# A minibinder against a MarR family regulator

Let's begin with a methionine. It sat on a helix of our target, among isoleucines and arginines, and in the starting model the binder gathered phenylalanine and leucine side chains around it. The target was a MarR family transcriptional regulator from Alteromonadaceae, possibly just one domain of it, and the binder was a three-helix protein of 75 residues.

The target sequence: MSELHRENPGFLLGDIIRRMRGVFNQRLEGTDLTLAQAKSLLHISRNQGVKQRELADALDIQPMTLAKQLDQLAERGLIVRNPDPNDRRVHLINLTDAAQPVLANIQTVIMQLRKDMTQDLTEAEIAEFNRALVLIRERLLTL

The starting binder: ESEFDFFDFLFDVALNFEEYVRAYGRANDTDDDEVDAVLDFFDDDDDDDEDDEEVEELFESFMFQAALIALSRWQ

Every structure here, and every verdict on whether binding rose, fell or held, came from computation rather than measurement.

That methionine was the target's M20, and its binder partners were F7, L10 and F11 on helix 1. Binder helix 2 lay beside target R18 and R21, while helix 3 ran from the target's N-terminal region to R137 and L140. A script chose the edits, applying each set to the best design so far, which I'll call the baseline.

## Helix 1 beside the target's I17 and M20

The first design, A14E/D43V, was predicted to diminish binding. On helix 1, A14 had rested against target I17 and R21. Glutamate kept both contacts and formed a salt bridge with R21, while V43 on helix 2 only grazed that arginine. But binder L15 lost its contact with target F24 and its backbone hydrogen bond to K39. The new charge pair may have come at the expense of neighboring packing, though neither edit was tested alone.

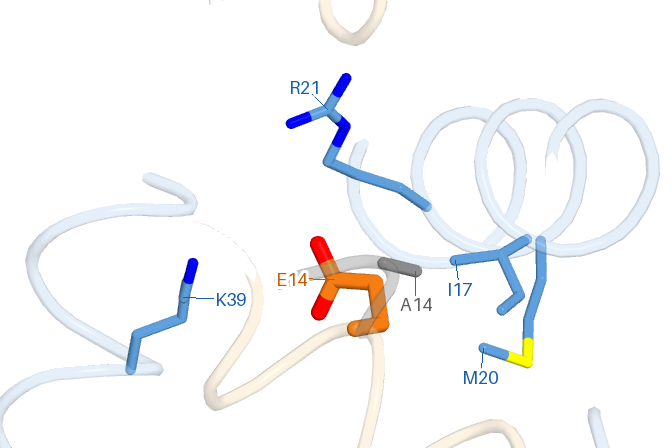
A14E beside target I17, M20, R21 and K39, with the old side chain gray, the new one orange and target residues blue. These views use one predicted model apiece and draw its polar contacts as dashes; the text goes by what most predictions agree on, which may be fewer bonds.

L10Y/S72F underperformed in silico. Binder L10 had lain against target I17 and M20, and tyrosine reached L13 and I16 as well. Near the end of helix 3, S72 had hardly met target L141, whereas phenylalanine covered R137, L140 and L141, and binder L68 lost hold of L140. Both new rings touched more of the target, so contact alone did not explain the result.

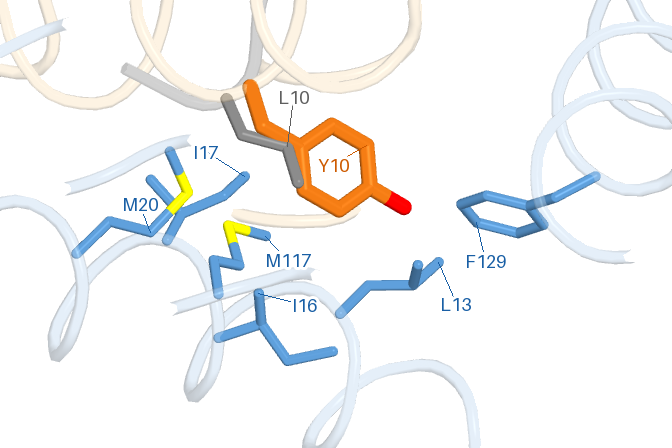
L10Y among target L13, I16, I17, M20, M117 and F129.

With L10Y/S72L, predicted affinity was also lower than the baseline's. Y10 made the same contacts as in the previous design, and L72 settled against target L141. The edit these designs shared was the tyrosine, which made it the natural suspect: a rigid ring with a polar hydroxyl may have fitted poorly among those nonpolar side chains.

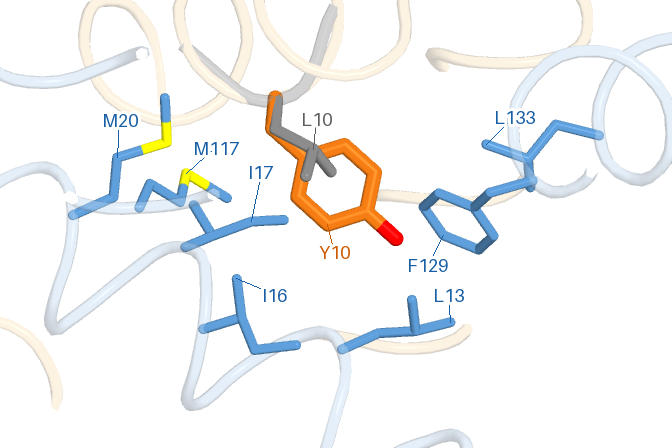
L10Y with target L13, I16, I17, M20, M117, F129 and L133 around it.

## The polar rim and helix 3

F17Y/E53Y was predicted to be tolerated. On helix 1, F17 had only brushed target R21, and tyrosine leaned on it more fully. On helix 3, E53 had a faint contact with target M1, and its replacement found no steady partner. Binder E19 also lost its salt bridge to target K39. With no net gain, the starting design remained the baseline.

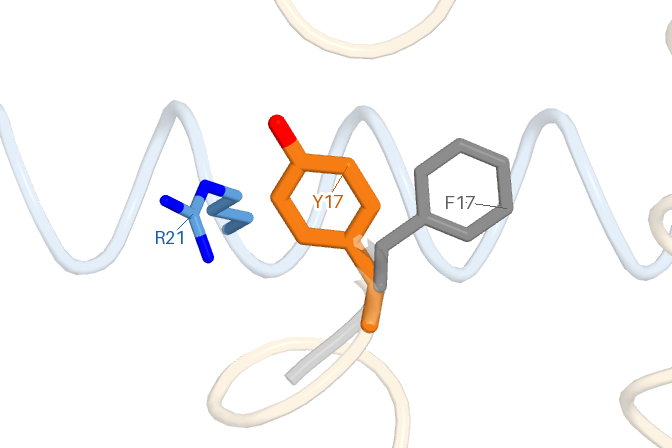
F17Y next to target R21.

E56T left predicted binding about where it was. The glutamate on helix 3 had rested against target H5, and the shorter, uncharged threonine met the target's F11 instead. One peripheral contact seemed to substitute for another, and the edit was not carried forward.

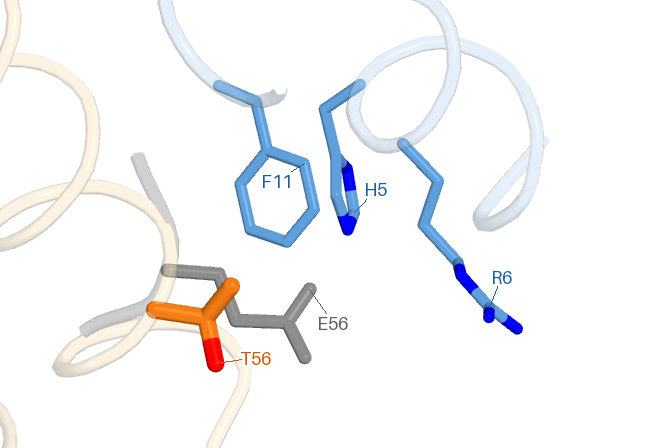
E56T near target H5, R6 and F11.

F59M/S72V scored level with the baseline. Binder F59 had lain over target G14, where the absence of a side chain leaves room for a ring, and methionine made no lasting contact there. V72, meanwhile, reached target L140. A loss and a gain may have cancelled, or both may have been small. Neither edit was kept.

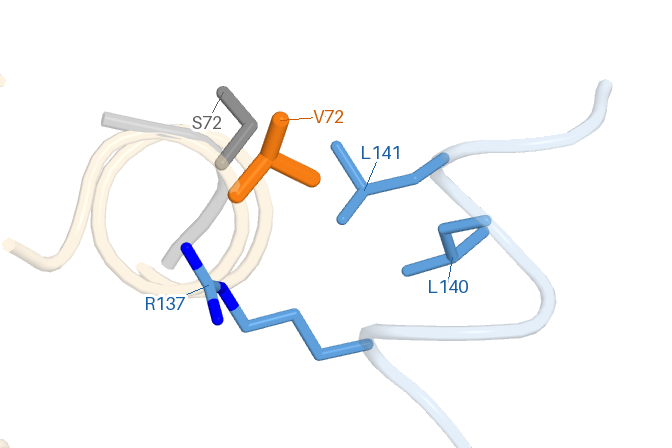
S72V alongside target R137, L140 and L141.

For E19W/D47Y, predicted affinity was essentially unchanged. E19 on helix 1 had paired with target K39 and touched D60 and I61. Tryptophan gave all that up and merely skimmed target D57 and A58. In a binder loop, D47 had no steady partner, and Y47 scarcely reached target R18. I took this to suggest that the K39 salt bridge contributed little. The baseline stayed put.

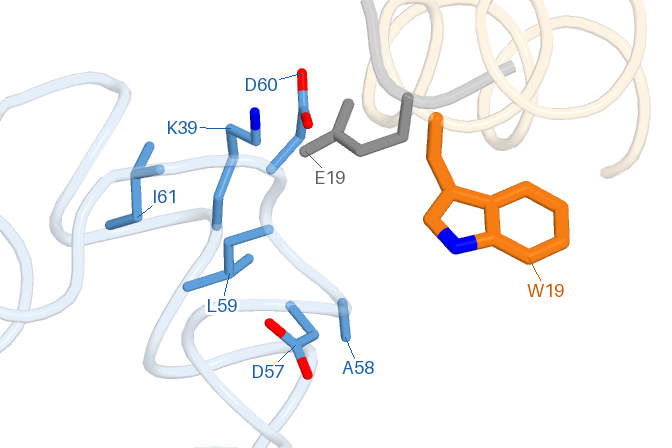
E19W near target K39 and the stretch from D57 to I61.

F42Y/S72L was predicted to boost binding, and it became the new baseline. On helix 2, tyrosine kept the phenylalanine's contacts with target I17, R18 and R21, adding a hydroxyl that could suit those polar arginines. Where serine had hardly touched, L72 nestled against target L140 and L141 and hydrogen-bonded to R137 through its backbone, although binder L68 again lost L140.

Leucine against leucines made chemical sense. Remember, though, that S72L had also appeared in a design that scored lower, alongside L10Y, so the credit here belonged to the pair.

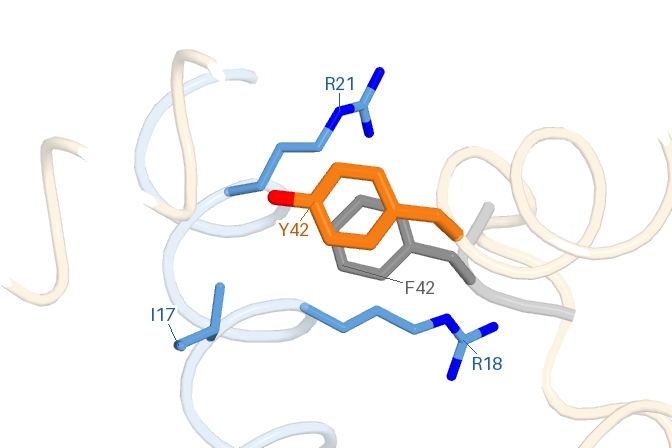
F42Y against target I17, R18 and R21.

## The helices and their flanking contacts

V13P/E19R scored far below this baseline. Binder V13 had sat against target I17, but the pose shifted, and P13 ended up by target L42, H43 and R46. Binder F7 came away from M20. Position 19 only grazed target D60, whether as glutamate or arginine. Proline lacks the backbone NH that a helix needs, so a distorted helix 1 was a plausible cause, though the charge reversal could have contributed.

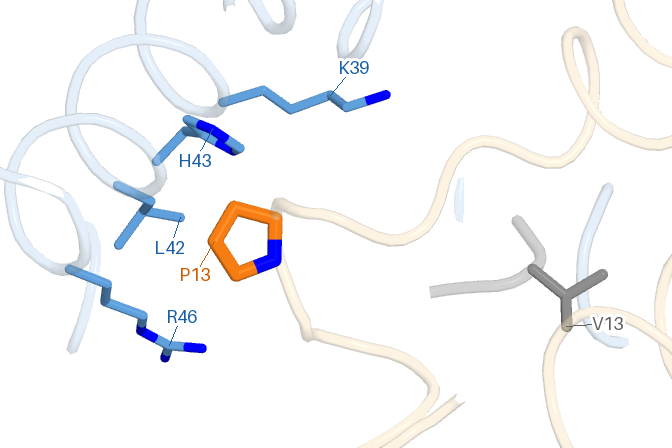
V13P with the old binder laid onto the new pose, near target K39, L42, H43 and R46.

On its own, F62A was predicted to be damaging. Neither residue at this helix 3 position had a steady contact with the target, and the visible loss lay elsewhere, in the backbone hydrogen bond from binder F41 to target R18. Perhaps the ring had supported the binder's own fold, and with it the placement of helix 2.

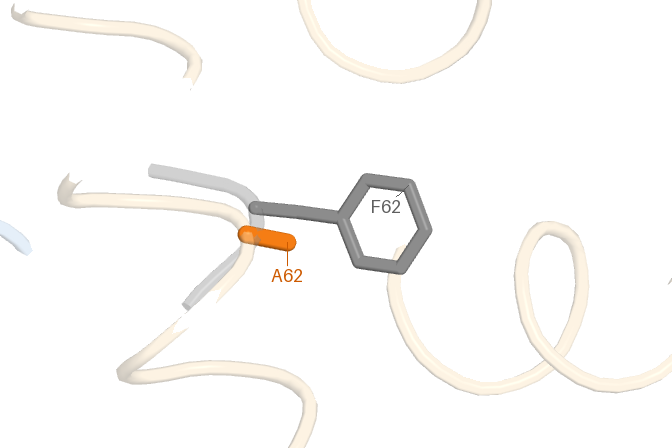
F62A, with no target residue close enough to be drawn.

E19Q made no appreciable difference to predicted binding. The baseline's glutamate only brushed target D60. Glutamine hydrogen-bonded to target K39 and to the backbone of A58, and lay against L59 and D60. Such exposed polar bonds compete with water, which may be why they bought nothing. E19 stayed.

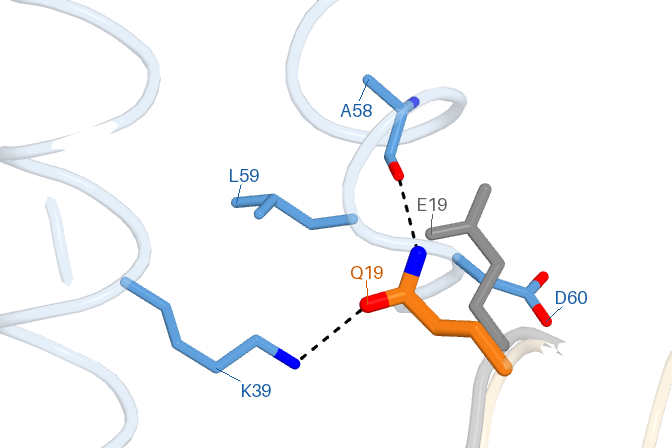
E19Q beside target K39, A58, L59 and D60.

Predicted affinity fell with L71Y. This leucine on helix 3 had pressed against target R137 and bonded to it through the backbone. Tyrosine still touched and hydrogen-bonded to R137, but binder L72 lost target L141, and W74 lost its own backbone bond to R137. The larger ring probably unsettled the binder's C-terminal end.

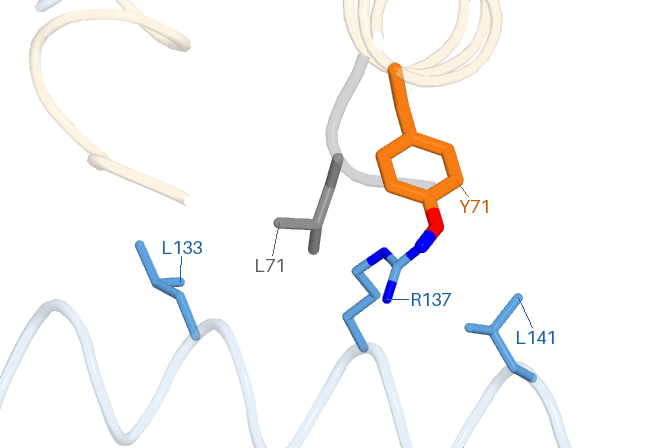
L71Y near target L133, R137 and L141.

L10M scored about the same as the baseline and was not adopted. Methionine kept the leucine's contacts with target I17 and M20 and extended to L13, I16 and M117. Being flexible and nonpolar, it may have adapted to this patch more easily than tyrosine, yet its longer reach brought no predicted benefit.

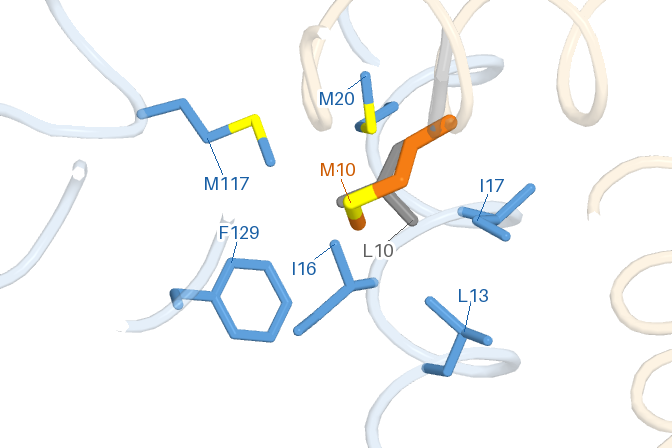
L10M among target L13, I16, I17, M20, M117 and F129.

D44S/F59L underperformed the baseline in silico. In the loop after helix 2, serine preserved the backbone hydrogen bond to target R18 but removed a negative charge near it. Binder L59 lost the contacts that phenylalanine had made with target G14 and R18. Either edit could have mattered, and since F59M had been tolerated alongside S72V, I wouldn't call the ring indispensable.

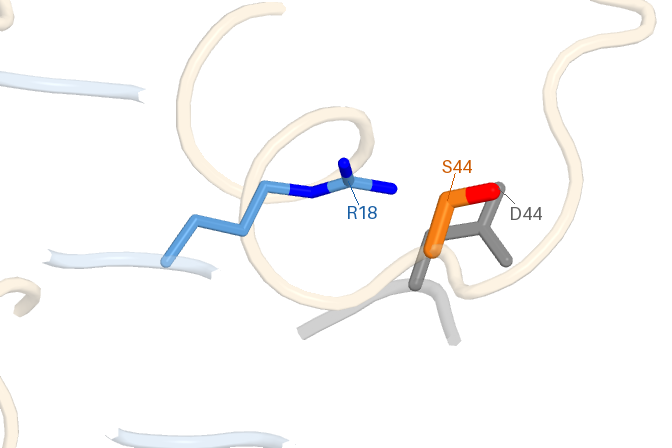
D44S beside target R18.

## Helix 1 from M20 to K39 on the target

V13I was predicted to be advantageous, and it went forward as the baseline. Valine and isoleucine both leaned on target I17, and elsewhere binder D45 gained a salt bridge to R21. With only one edit, the credit was clear, even if the mechanism was less so. The extra carbon may have filled the space against I17 more snugly, and isoleucine generally suits a helix somewhat better than valine.

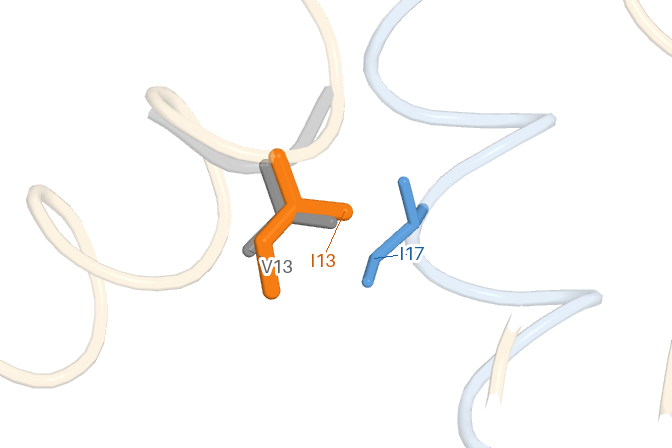
V13I against target I17.

L10N/I13L was predicted to diminish binding sharply. Binder L10 and I13 had together covered target I17, with L10 also on M20. After the edits, the modelled complex was too uncertain for any contacts to be read. A polar asparagine in that oily patch was the likelier culprit, but the differently branched leucine at position 13 could not be cleared.

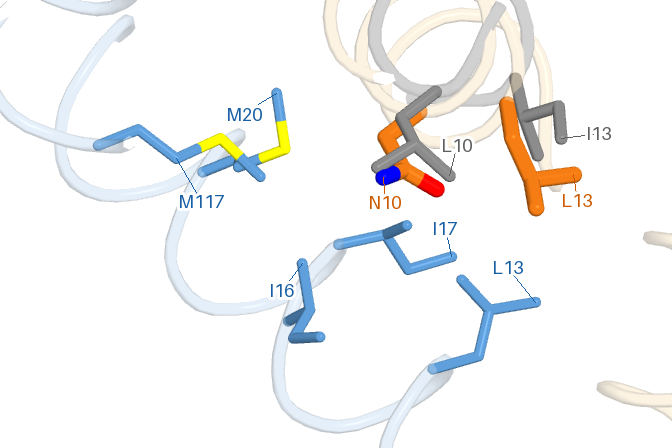
L10N/I13L with target L13, I16, I17, M20 and M117.

With F7L/E56S, predicted affinity was far lower. Near the start of helix 1, F7 had filled a pocket lined by target M20, I110, L113, R114 and M117. Leucine touched only R114 and T118. On helix 3, position 56 simply exchanged target M1 for H5. Given that E56T had been tolerated, the vacated pocket was the more persuasive explanation.

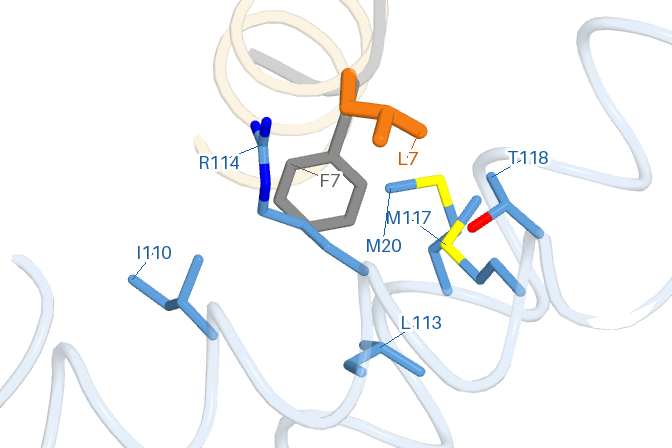
F7L among target M20, I110, L113, R114, M117 and T118.

E19D was predicted to be neutral and was set aside. In this baseline, E19 paired with target K39 and touched D60. The shorter aspartate kept the salt bridge but lost D60, and binder L15 let go of target F24 and its backbone bond to K39. Once again, position 19 appeared to be permissive.

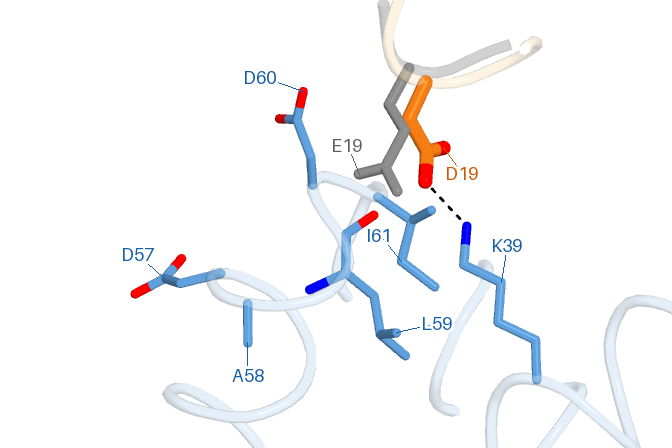
E19D near target K39 and residues D57 to I61.

A14M/E60N outperformed the baseline in silico, and both edits were kept. In the baseline, A14 only skimmed target I17, M20 and R21. Methionine lay firmly against all of them and reached F24, which binder L15 no longer touched. On helix 3, N60 kept the contact with the target's F11 but lost the glutamate's hydrogen bond to H5.

Filling nonpolar space at position 14 was the likelier source of the gain, and it fitted the poorer showing of the design with a charged glutamate there. Still, neither edit was isolated.

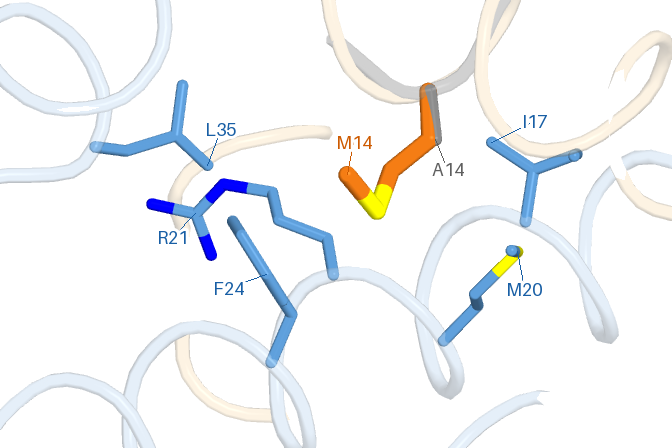
A14M among target I17, M20, R21, F24 and L35.

## What this target wants

That design was the best overall. It carried V13I/A14M/F42Y/N-terminal residues unchanged from the start, together with E60N/S72L on helix 3. It had a confidently modelled interface, and its predicted binding was far stronger than the starting design's.

The final binder: ESEFDFFDFLFDIMLNFEEYVRAYGRANDTDDDEVDAVLDFYDDDDDDDEDDEEVEELFNSFMFQAALIALLRWQ

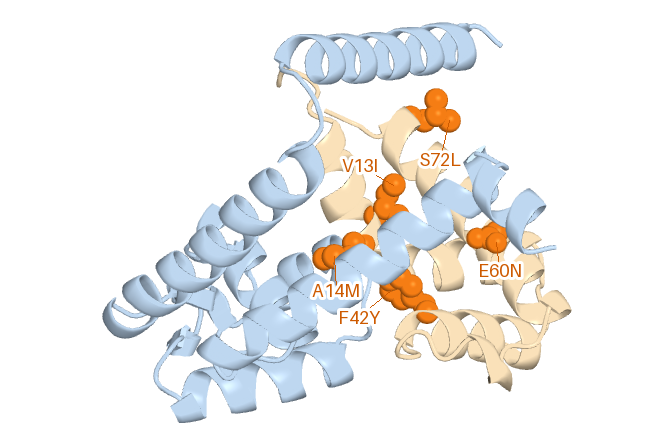
The whole final complex, with the target pale blue, the binder pale orange and the side chains that differ from the start as orange spheres.

So what did the predictions favor? Above all, they favored a nonpolar face on binder helix 1, laid over target I17, M20 and F24. That meant phenylalanine at position 7, leucine or methionine at 10, isoleucine at 13 and probably methionine at 14. Binder F4, F6 and F11 extended this face, and D5 and D8 paired with target R114, though none of these was varied.

Farther out, the favored design set Y42 against the target's R18 and R21 and L72 against its L140 and L141, two edits that gained as a pair. The predictions also favored keeping L71, and F62 despite its lack of target contact. Binder positions 19 and 56 accepted substitutions, and extra hydrogen bonds at 19 brought no predicted gain.

The things to avoid, with the caution that most came in paired edits, were proline within helix 1, tyrosine or asparagine at position 10, a charge at 14 and a smaller side chain at 7. In these models, close nonpolar fit and an undisturbed fold seemed to count for more than simply touching more of the target.